Interviewer: The site on this DUF4286 domain-containing protein from Riemerella combines strand backbone, greasy side chains and charged groups. How does one small binder compensate all three for the water they lose?

The target is: MSILSLTFHCEQGSISEWKTYFNKSIISHYKKTQNLKHYIASEVETERLQEGINFNFLLVFGTAEDRTNFITNELPNITMEVEKIFGDRVLVFATLLNPTSFNL

The starting minibinder, 87 residues long, is: GRLRVRVQLNRRQARRLRRKLRRAIRESPENSDDYKYSRKFLKQVEEYLEKGKKIEVEVELSVEEFQELLIRAFGAAGGIIFIIEEI

Co-folded model of the target and the binder:
């Protein structure tokens, strides 16, 4: 089991537009189609950010190879579309996670 | 912690990131993590633009510290993917 954690940092002035886009384009497209075992989409609760908001999209793959294929083949398409619509107002970063325990 | 950070981008994005990194270097104290890592990433971005070399930097920060650095120093680098692996 291999996890990709996508974090989208959205500037304060773009939060409403981002929520609509995220649910319409990112969540809807990937909930059925990407050999995912599971996904969890979350708004990050934190007091650490001075401005803006973080959204998280955890993607659970069966294998590290499936995760690597997603990073190589699909993630650039997501980030290019985000850049096209939002420019520099949304930053995307990915973290590789390997579960040490789970109950799914 | 210690991270291996790779950057996925194209040449247009690399030129934009180079511009951001140069600004971060000018605006950051020389003893800061922002300055240190902006210089490290800038070197890698310039080698990518010149020679097509993949961008990879080792970072001696936690994942959370590096993400905060990205937002603070590189925040206008939308569309560029920083892939973070703890090592």
């Amino acid at each position: 089991m291999s996890i990709l954690s996508l974090t989208f940092h959205c500037e304060q002035g773009s939060i409403s537009e981002w929520k609509t886009y995220f649910n319409k384009s990112i969540i809807s497209h990937y909930k059925k189609t990407q050999n995912l075992k599971h996904y969890i989409a979350s708004e990050v609760e934190t007091e650490r950010l001075q401005e803006g908001i973080n959204f998280n999209f955890l993607l659970v793959f069966g294998t590290a190879e499936d995760r690597t294929n997603f990073i190589t083949n699909e993630l650039p398409n997501i980030t290019m579309e985000v850049e096209k619509i939002f420019g520099d107002r949304v930053l995307v970063f990915a973290t590789l996670l390997n579960p040490t325990s789970f109950n799914l | 912690g210690r991270l291996r950070v790779r950057v996925q981008l194209n040449r247009r994005q690399a030129r934009r990131l180079r511009r951001k990194l140069r600004r971060a270097i000018r605006e950051s104290p020389e003893n800061s993590d922002d300055y240190k890592y902006s210089r490290k990433f800038l070197k890698q971005v310039e080698e990518y633009l010149e020679k097509g070399k993949k961008i990879e930097v080792e970072v001696e920060l936690s994942v959370e510290e590096f993400q905060e650095l990205l937002i603070r120093a590189f925040g206008a680098a939308g569309g560029i993917i920083f892939i973070i692996e703890e090592i």

Designer: It has to balance hydrogen bonding, packing and charge. Every structure and binding effect here comes from computational prediction, not measurement.

Interviewer: In the binder's third strand, Ile84 pairs its backbone with target Ala94 and Leu96 and rests against Thr95. Gain, loss or no change from I84V?

Designer: No real change is predicted. Valine keeps the pairing and touches target Phe93, so the missing carbon seems dispensable here. The starting design remains the reference, our best so far.

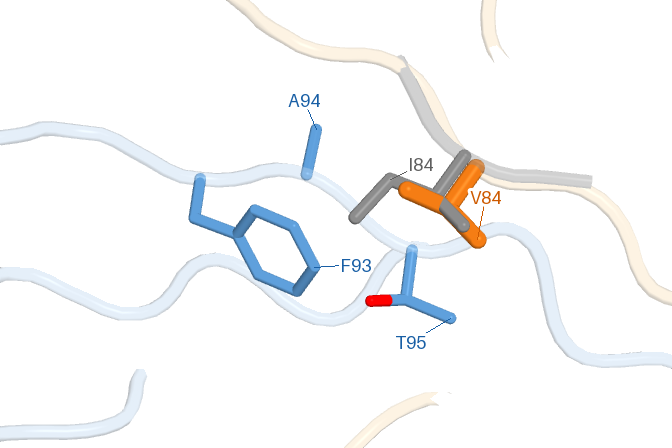
I84V beside target Phe93, Ala94 and Thr95, with the old side chain gray, the new one orange and target residues blue. These views use one predicted model apiece and draw its polar contacts as dashes; the discussion ignores those that don't recur across predictions.

Interviewer: Binder Ile71 contacts target His9 and Phe93, while Gly79 hydrogen-bonds through its backbone to target Thr79. If we make I71T and G79Y, do we lose affinity?

Designer: Yes, predicted affinity falls. Thr71 retains only target His9, Tyr79 leans on target Glu83 instead, and two links to target Asp88 disappear. Either swap could be responsible.

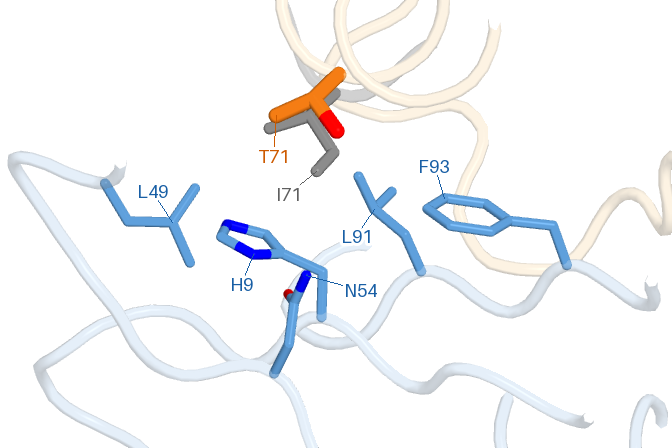
I71T among target His9, Leu49, Asn54, Leu91 and Phe93.

Interviewer: Gln13, in the binder's first helix, hydrogen-bonds to target Glu83. In which direction does Q13N push binding?

Designer: Upward, in the model, and this mutant becomes the reference. The shorter asparagine only grazes Glu83, so the contacts don't explain the gain.

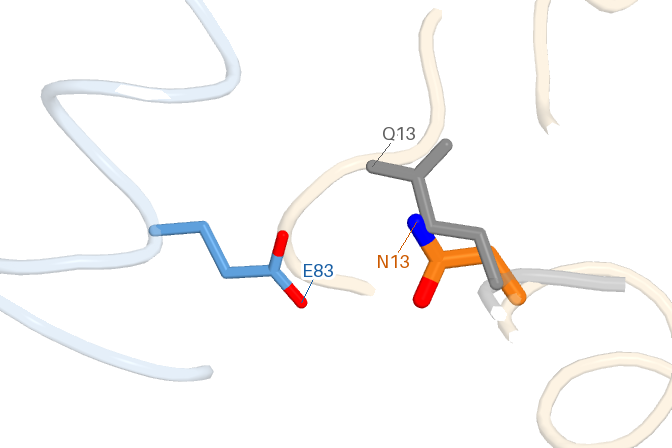
Q13N beside target Glu83.

Interviewer: Binder Glu64 forms a salt bridge with target Arg48, and binder Ile80 brushes target Val92. Would the E64W, I80L mutant outcompete the reference?

Designer: No, it is predicted to lose. Trp64 only skims target Thr46 and Arg48, and Leu80 target Thr79 and Val92. Binder Ile83 also leaves target Leu96. The new side chains seem to offer little, though their effects aren't separable.

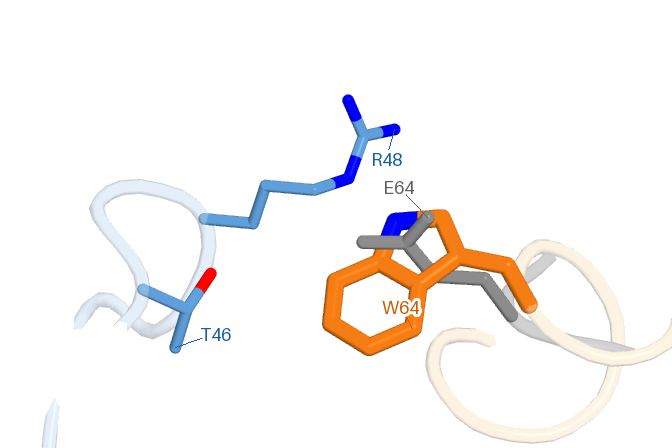
E64W near target Thr46 and Arg48.

Interviewer: Ile81, in the binder's third strand, lies against the target helix at Leu75 and Thr79. Gain, loss or no change from I81A?

Designer: A predicted gain, which carries forward. Alanine still reaches Leu75, and binder Phe82 adds a backbone hydrogen bond to target Val92, although binder Ile83 loses target Leu96. A smaller side chain may let the strands settle closer.

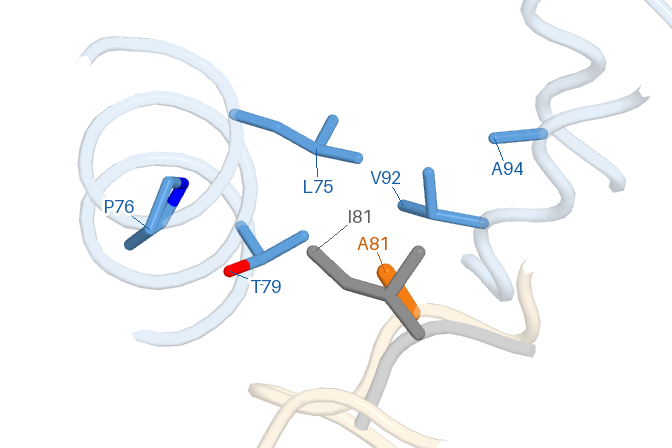
I81A with target Leu75, Thr79 and Val92.

Interviewer: Back to Glu64, in the binder's third helix, and its bridge to target Arg48. If we make E64D, do we lose affinity?

Designer: No, modelled affinity is kept. The shorter aspartate has no lasting target contact, suggesting this bridge contributes little. The reference retains glutamate.

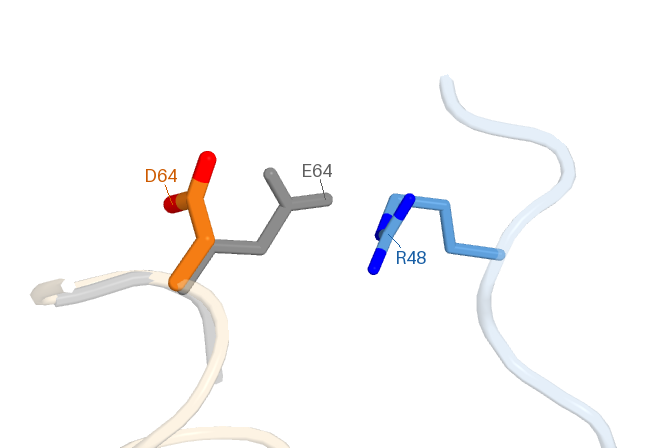
E64D near target Arg48.

Interviewer: Binder Phe82 pairs its backbone with target Val92 and Ala94, as Ile84 does with target Ala94 and Leu96. Which way do F82M and I84Y push binding?

Designer: Steeply downward, by prediction. Tyr84 packs against target Phe93 and Thr95 and hydrogen-bonds to the latter, but Met82 loses the Val92 bond. Poorer strand pairing may outweigh the additions, with neither swap isolated.

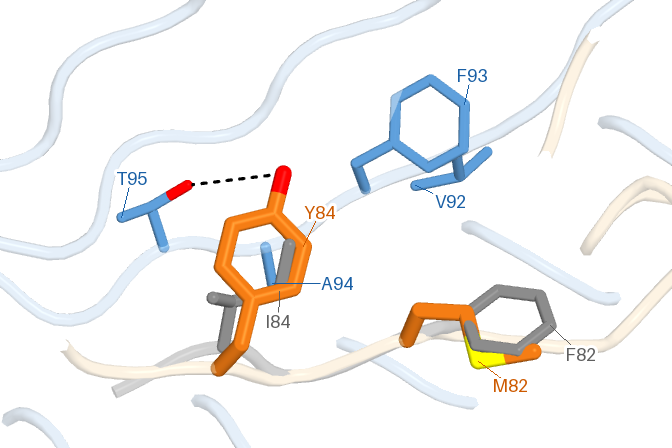
I84Y and F82M along target Val92, Phe93, Ala94 and Thr95.

Interviewer: Binder Gln8 hydrogen-bonds to the backbone of the target's Ile71 and touches its Pro76. Binder Gly75, in a loop, grazes target Leu91. Would Q8L with G75L outcompete the reference?

Designer: No, it is expected to lose. Leu8 meets target Leu75 and Pro76, while the new loop leucine finds no steady partner. Losing the amide's hydrogen bond or glycine's flexibility could each matter.

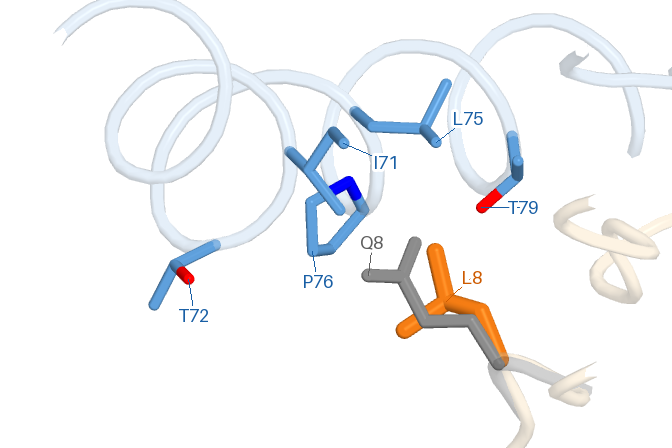
Q8L beside target Ile71, Leu75 and Pro76.

Interviewer: Take binder Ile84 again, with its backbone bonds to target Ala94 and Leu96. Gain, loss or no change from I84P?

Designer: A large predicted loss. Proline touches target Phe93, but both backbone bonds vanish. It has no amide hydrogen to donate and fits poorly in strands, which probably explains the damage.

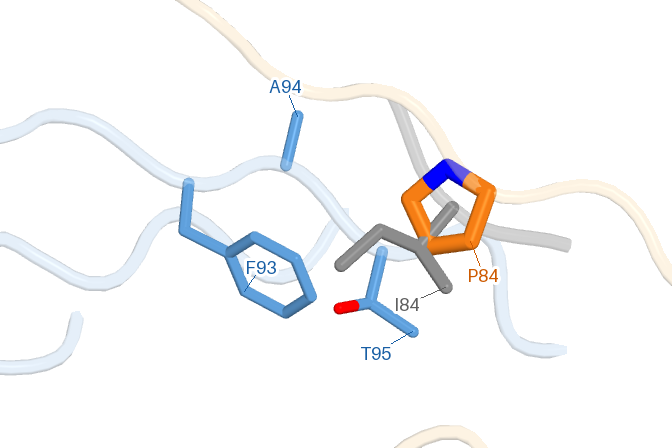
I84P beside target Phe93, Ala94 and Thr95.

Interviewer: Binder Ala81 touches target Leu75, and the Ile84 side chain meets target Thr95. If we make A81I and I84V, do we lose affinity?

Designer: Yes, computed affinity falls sharply. Ile81 adds target Thr79 and Val92, and Val84 stays paired, yet binder Phe82 loses its backbone bond to Val92. Since I84V alone is neutral in the starting design, I suspect mainly the restored bulk at 81, though the swaps may interact.

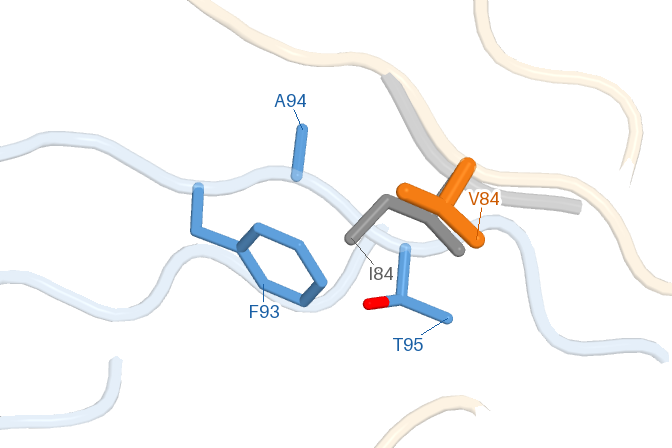
I84V with target Phe93, Ala94 and Thr95.

Interviewer: Ala76, in a binder loop, sits against target Asp88. In which direction does A76Y push binding?

Designer: Nowhere much; predicted binding stays put, and so does the reference. Tyrosine hydrogen-bonds to target His9 and spreads across Glu11, Asp88 and Arg89. Stripping water from those polar target groups may cancel the benefit.

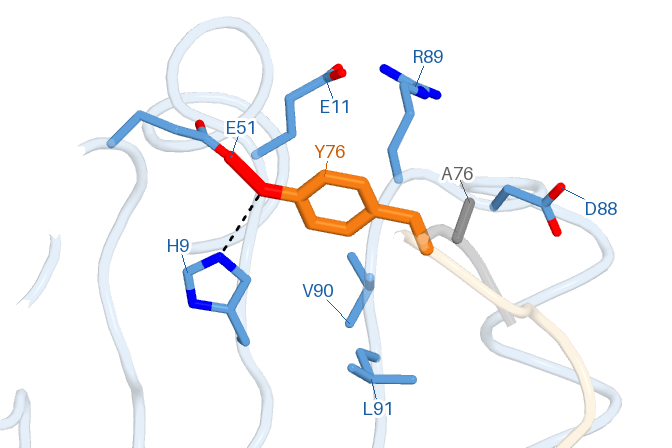
A76Y among target His9, Glu11, Asp88 and Arg89.

Interviewer: Nearby, the backbone of binder Gly78 hydrogen-bonds to target Asp88. Would the G78K mutant outcompete the reference?

Designer: No, it is predicted to lose badly. Lysine lies against target Glu83, Gly87 and Asp88, but the backbone bond goes, along with salt bridges from binder Arg12, Arg16 and Lys20. Positive charge suits an acidic patch in principle, but a side chain here apparently disrupts the existing network.

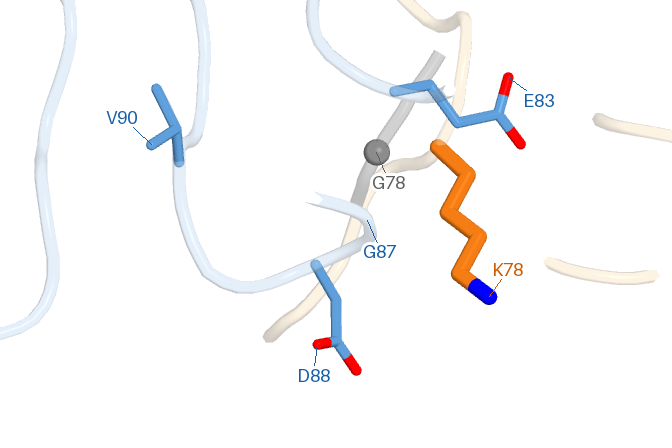
G78K near target Glu83, Gly87 and Asp88.

Interviewer: Gln67, in the binder's third helix, rests on target Phe93. Gain, loss or no change from Q67Y?

Designer: A loss, in the model. Tyrosine keeps Phe93, reaches target Thr7 and hydrogen-bonds to target Thr95, so the contacts offer no clear reason.

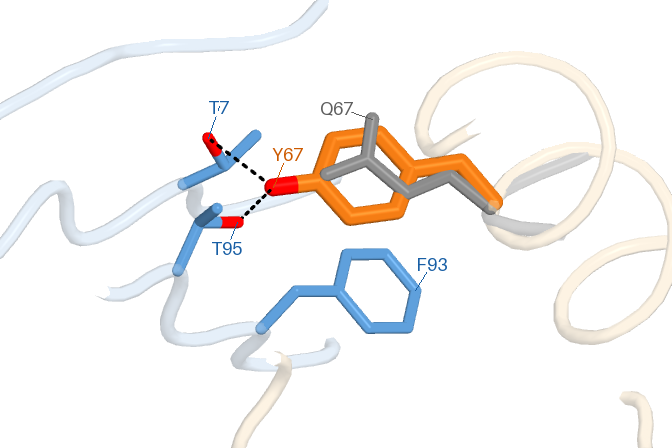
Q67Y with target Thr7, Phe93 and Thr95.

Interviewer: Binder Arg16 bridges to target Glu83 and Asp88, and binder Leu70 contacts target Phe93. If we make R16K and L70M, do we lose affinity?

Designer: No, predicted affinity rises greatly, making this the reference. Lys16 keeps both bridges and packs against Asp88, though binder Lys20 loses its bridge there. Met70 stays on Phe93, now joined by binder Phe66 and Phe82. Flexible methionine may let that cluster fit better, but the credit belongs to the pair.

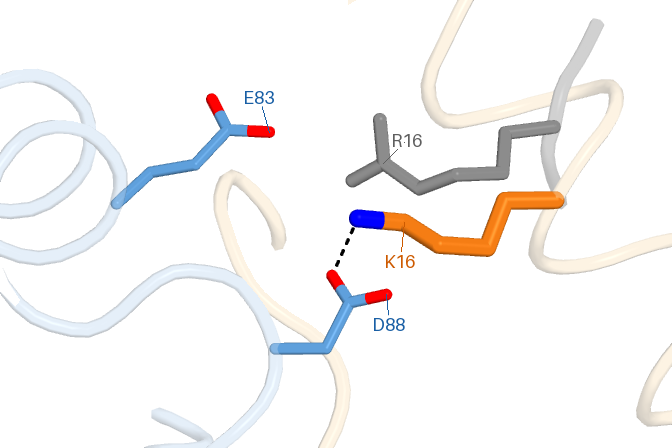
R16K beside target Glu83 and Asp88.

Interviewer: Binder Gln67 still touches target Phe93. Which way does Q67M push binding?

Designer: Neither way appreciably, by prediction. Methionine keeps Phe93 and adds target Thr7. As with tyrosine, reaching Thr7 seems to buy nothing, and glutamine stays.

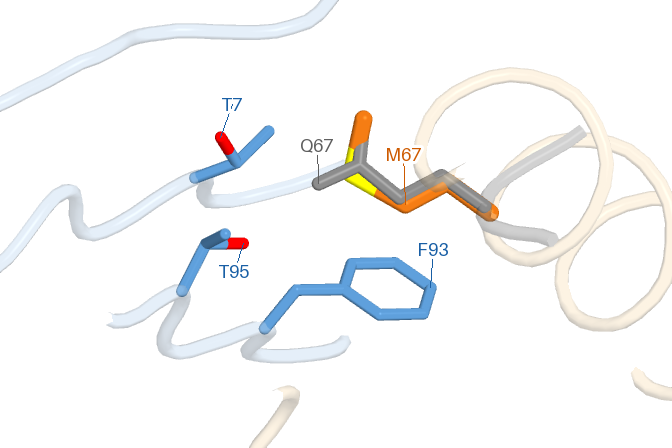
Q67M near target Thr7, Phe93 and Thr95.

Interviewer: Binder Lys16 now engages target Glu83 and Asp88. Would K16Y outcompete the reference?

Designer: No, it is expected to fall far behind. Tyrosine merely brushes Asp88, both bridges go, and binder Gln8 and Gly78 lose their hydrogen bonds. A neutral ring probably cannot replace a positive charge between two carboxylates.

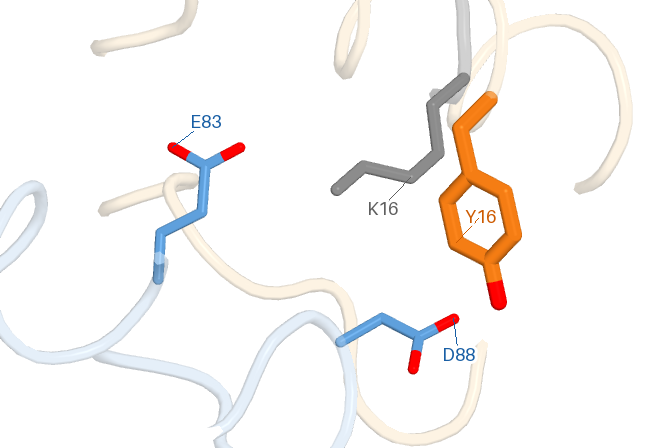
K16Y beside target Glu83 and Asp88.

Interviewer: Besides those Lys16 bridges, binder Phe82 packs against target Leu91 and Phe93 while pairing with that strand. Gain, loss or no change from K16A with F82S?

Designer: A computed loss. Ala16 makes no steady contact, while Ser82 keeps the pairing and Phe93 but loses Leu91. Binder Lys20 regains its bridge to target Asp88, perhaps cushioning the missing charge. Both swaps may contribute.

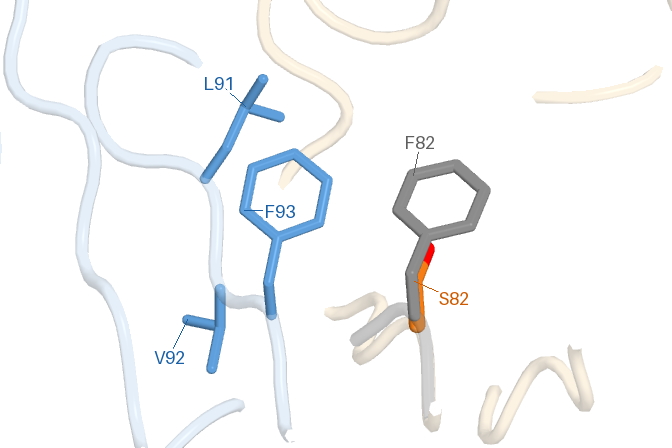
F82S beside target Leu91, Val92 and Phe93.

Interviewer: On the binder's third helix, Phe66 touches target Phe93 and Glu68 bridges to target Arg48. If we make F66M and E68A, do we lose affinity?

Designer: Yes, modelled affinity falls. Neither new residue holds a target contact. The cost could lie in aromatic packing, charge pairing or both.

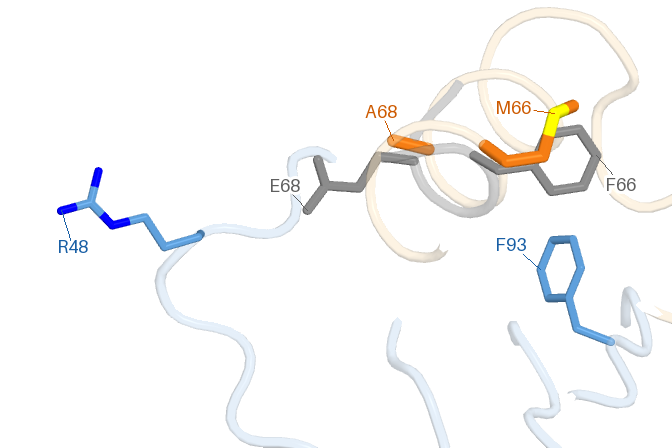
E68A and F66M with target Arg48 and Phe93.

Interviewer: Binder Gln8 bonds to target Ile71 and touches its Leu75 and Pro76, while strand-paired Ile84 lies on target Phe93 and Thr95. In which direction do Q8H and I84F push binding?

Designer: Far downward, in the prediction. His8 touches target Ile71 without the hydrogen bond. Phe84 keeps isoleucine's contacts, but binder Phe66, Ala81 and Phe82 each lose packing. The missing bond or a crowding ring could be the cause.

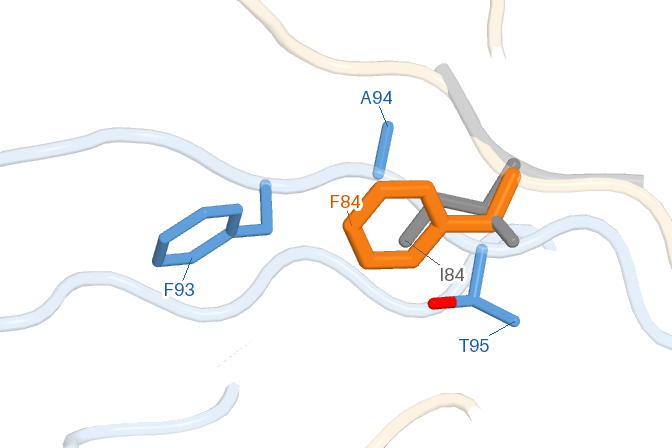
I84F beside target Phe93, Ala94 and Thr95.

Interviewer: Which design ranks highest overall?

Designer: The one carrying Q13N, R16K, L70M and I81A. It is predicted to bind far better than the start, with a confidently modelled interface.

Its sequence is: GRLRVRVQLNRRNARKLRRKLRRAIRESPENSDDYKYSRKFLKQVEEYLEKGKKIEVEVELSVEEFQELMIRAFGAAGGIAFIIEEI

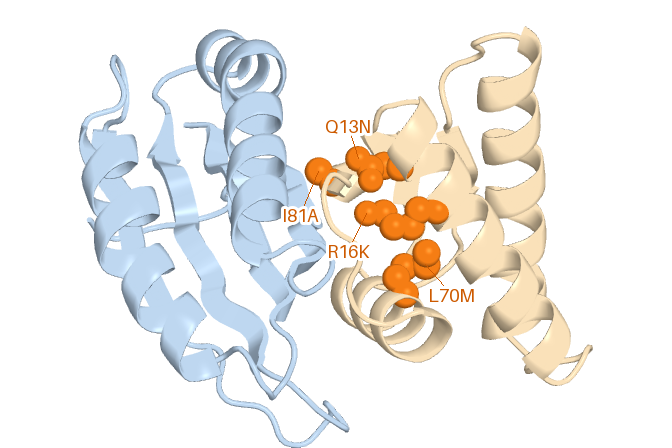
The whole final complex, with the target pale blue, the binder pale orange and side chains that differ from the start as orange spheres.

Interviewer: So what does this target want from a binder?

Designer: The predictions favor a strand paired with target Val92, Ala94 and Leu96 through binder positions 82 and 84, with small alanine at 81 and a branched aliphatic residue such as isoleucine at 84. Around target Phe93, they favor a hydrophobic cluster of binder Phe66, Met70, Ile71 and Phe82. Facing target Glu83 and Asp88, they favor positive charge at binder position 16, supported by Arg12, Asn13 and Gly78. Binder Gln8 and Glu68 supply further polar contacts, though neither is tested alone.

They disfavor proline at binder position 84, bulk at 81, lysine at 78 and tyrosine at 16 or 67. Aromatics at 84 also fare badly, but appear only alongside other swaps. Extra side-chain contacts seldom pay in these models when they cost backbone bonds or the charge network.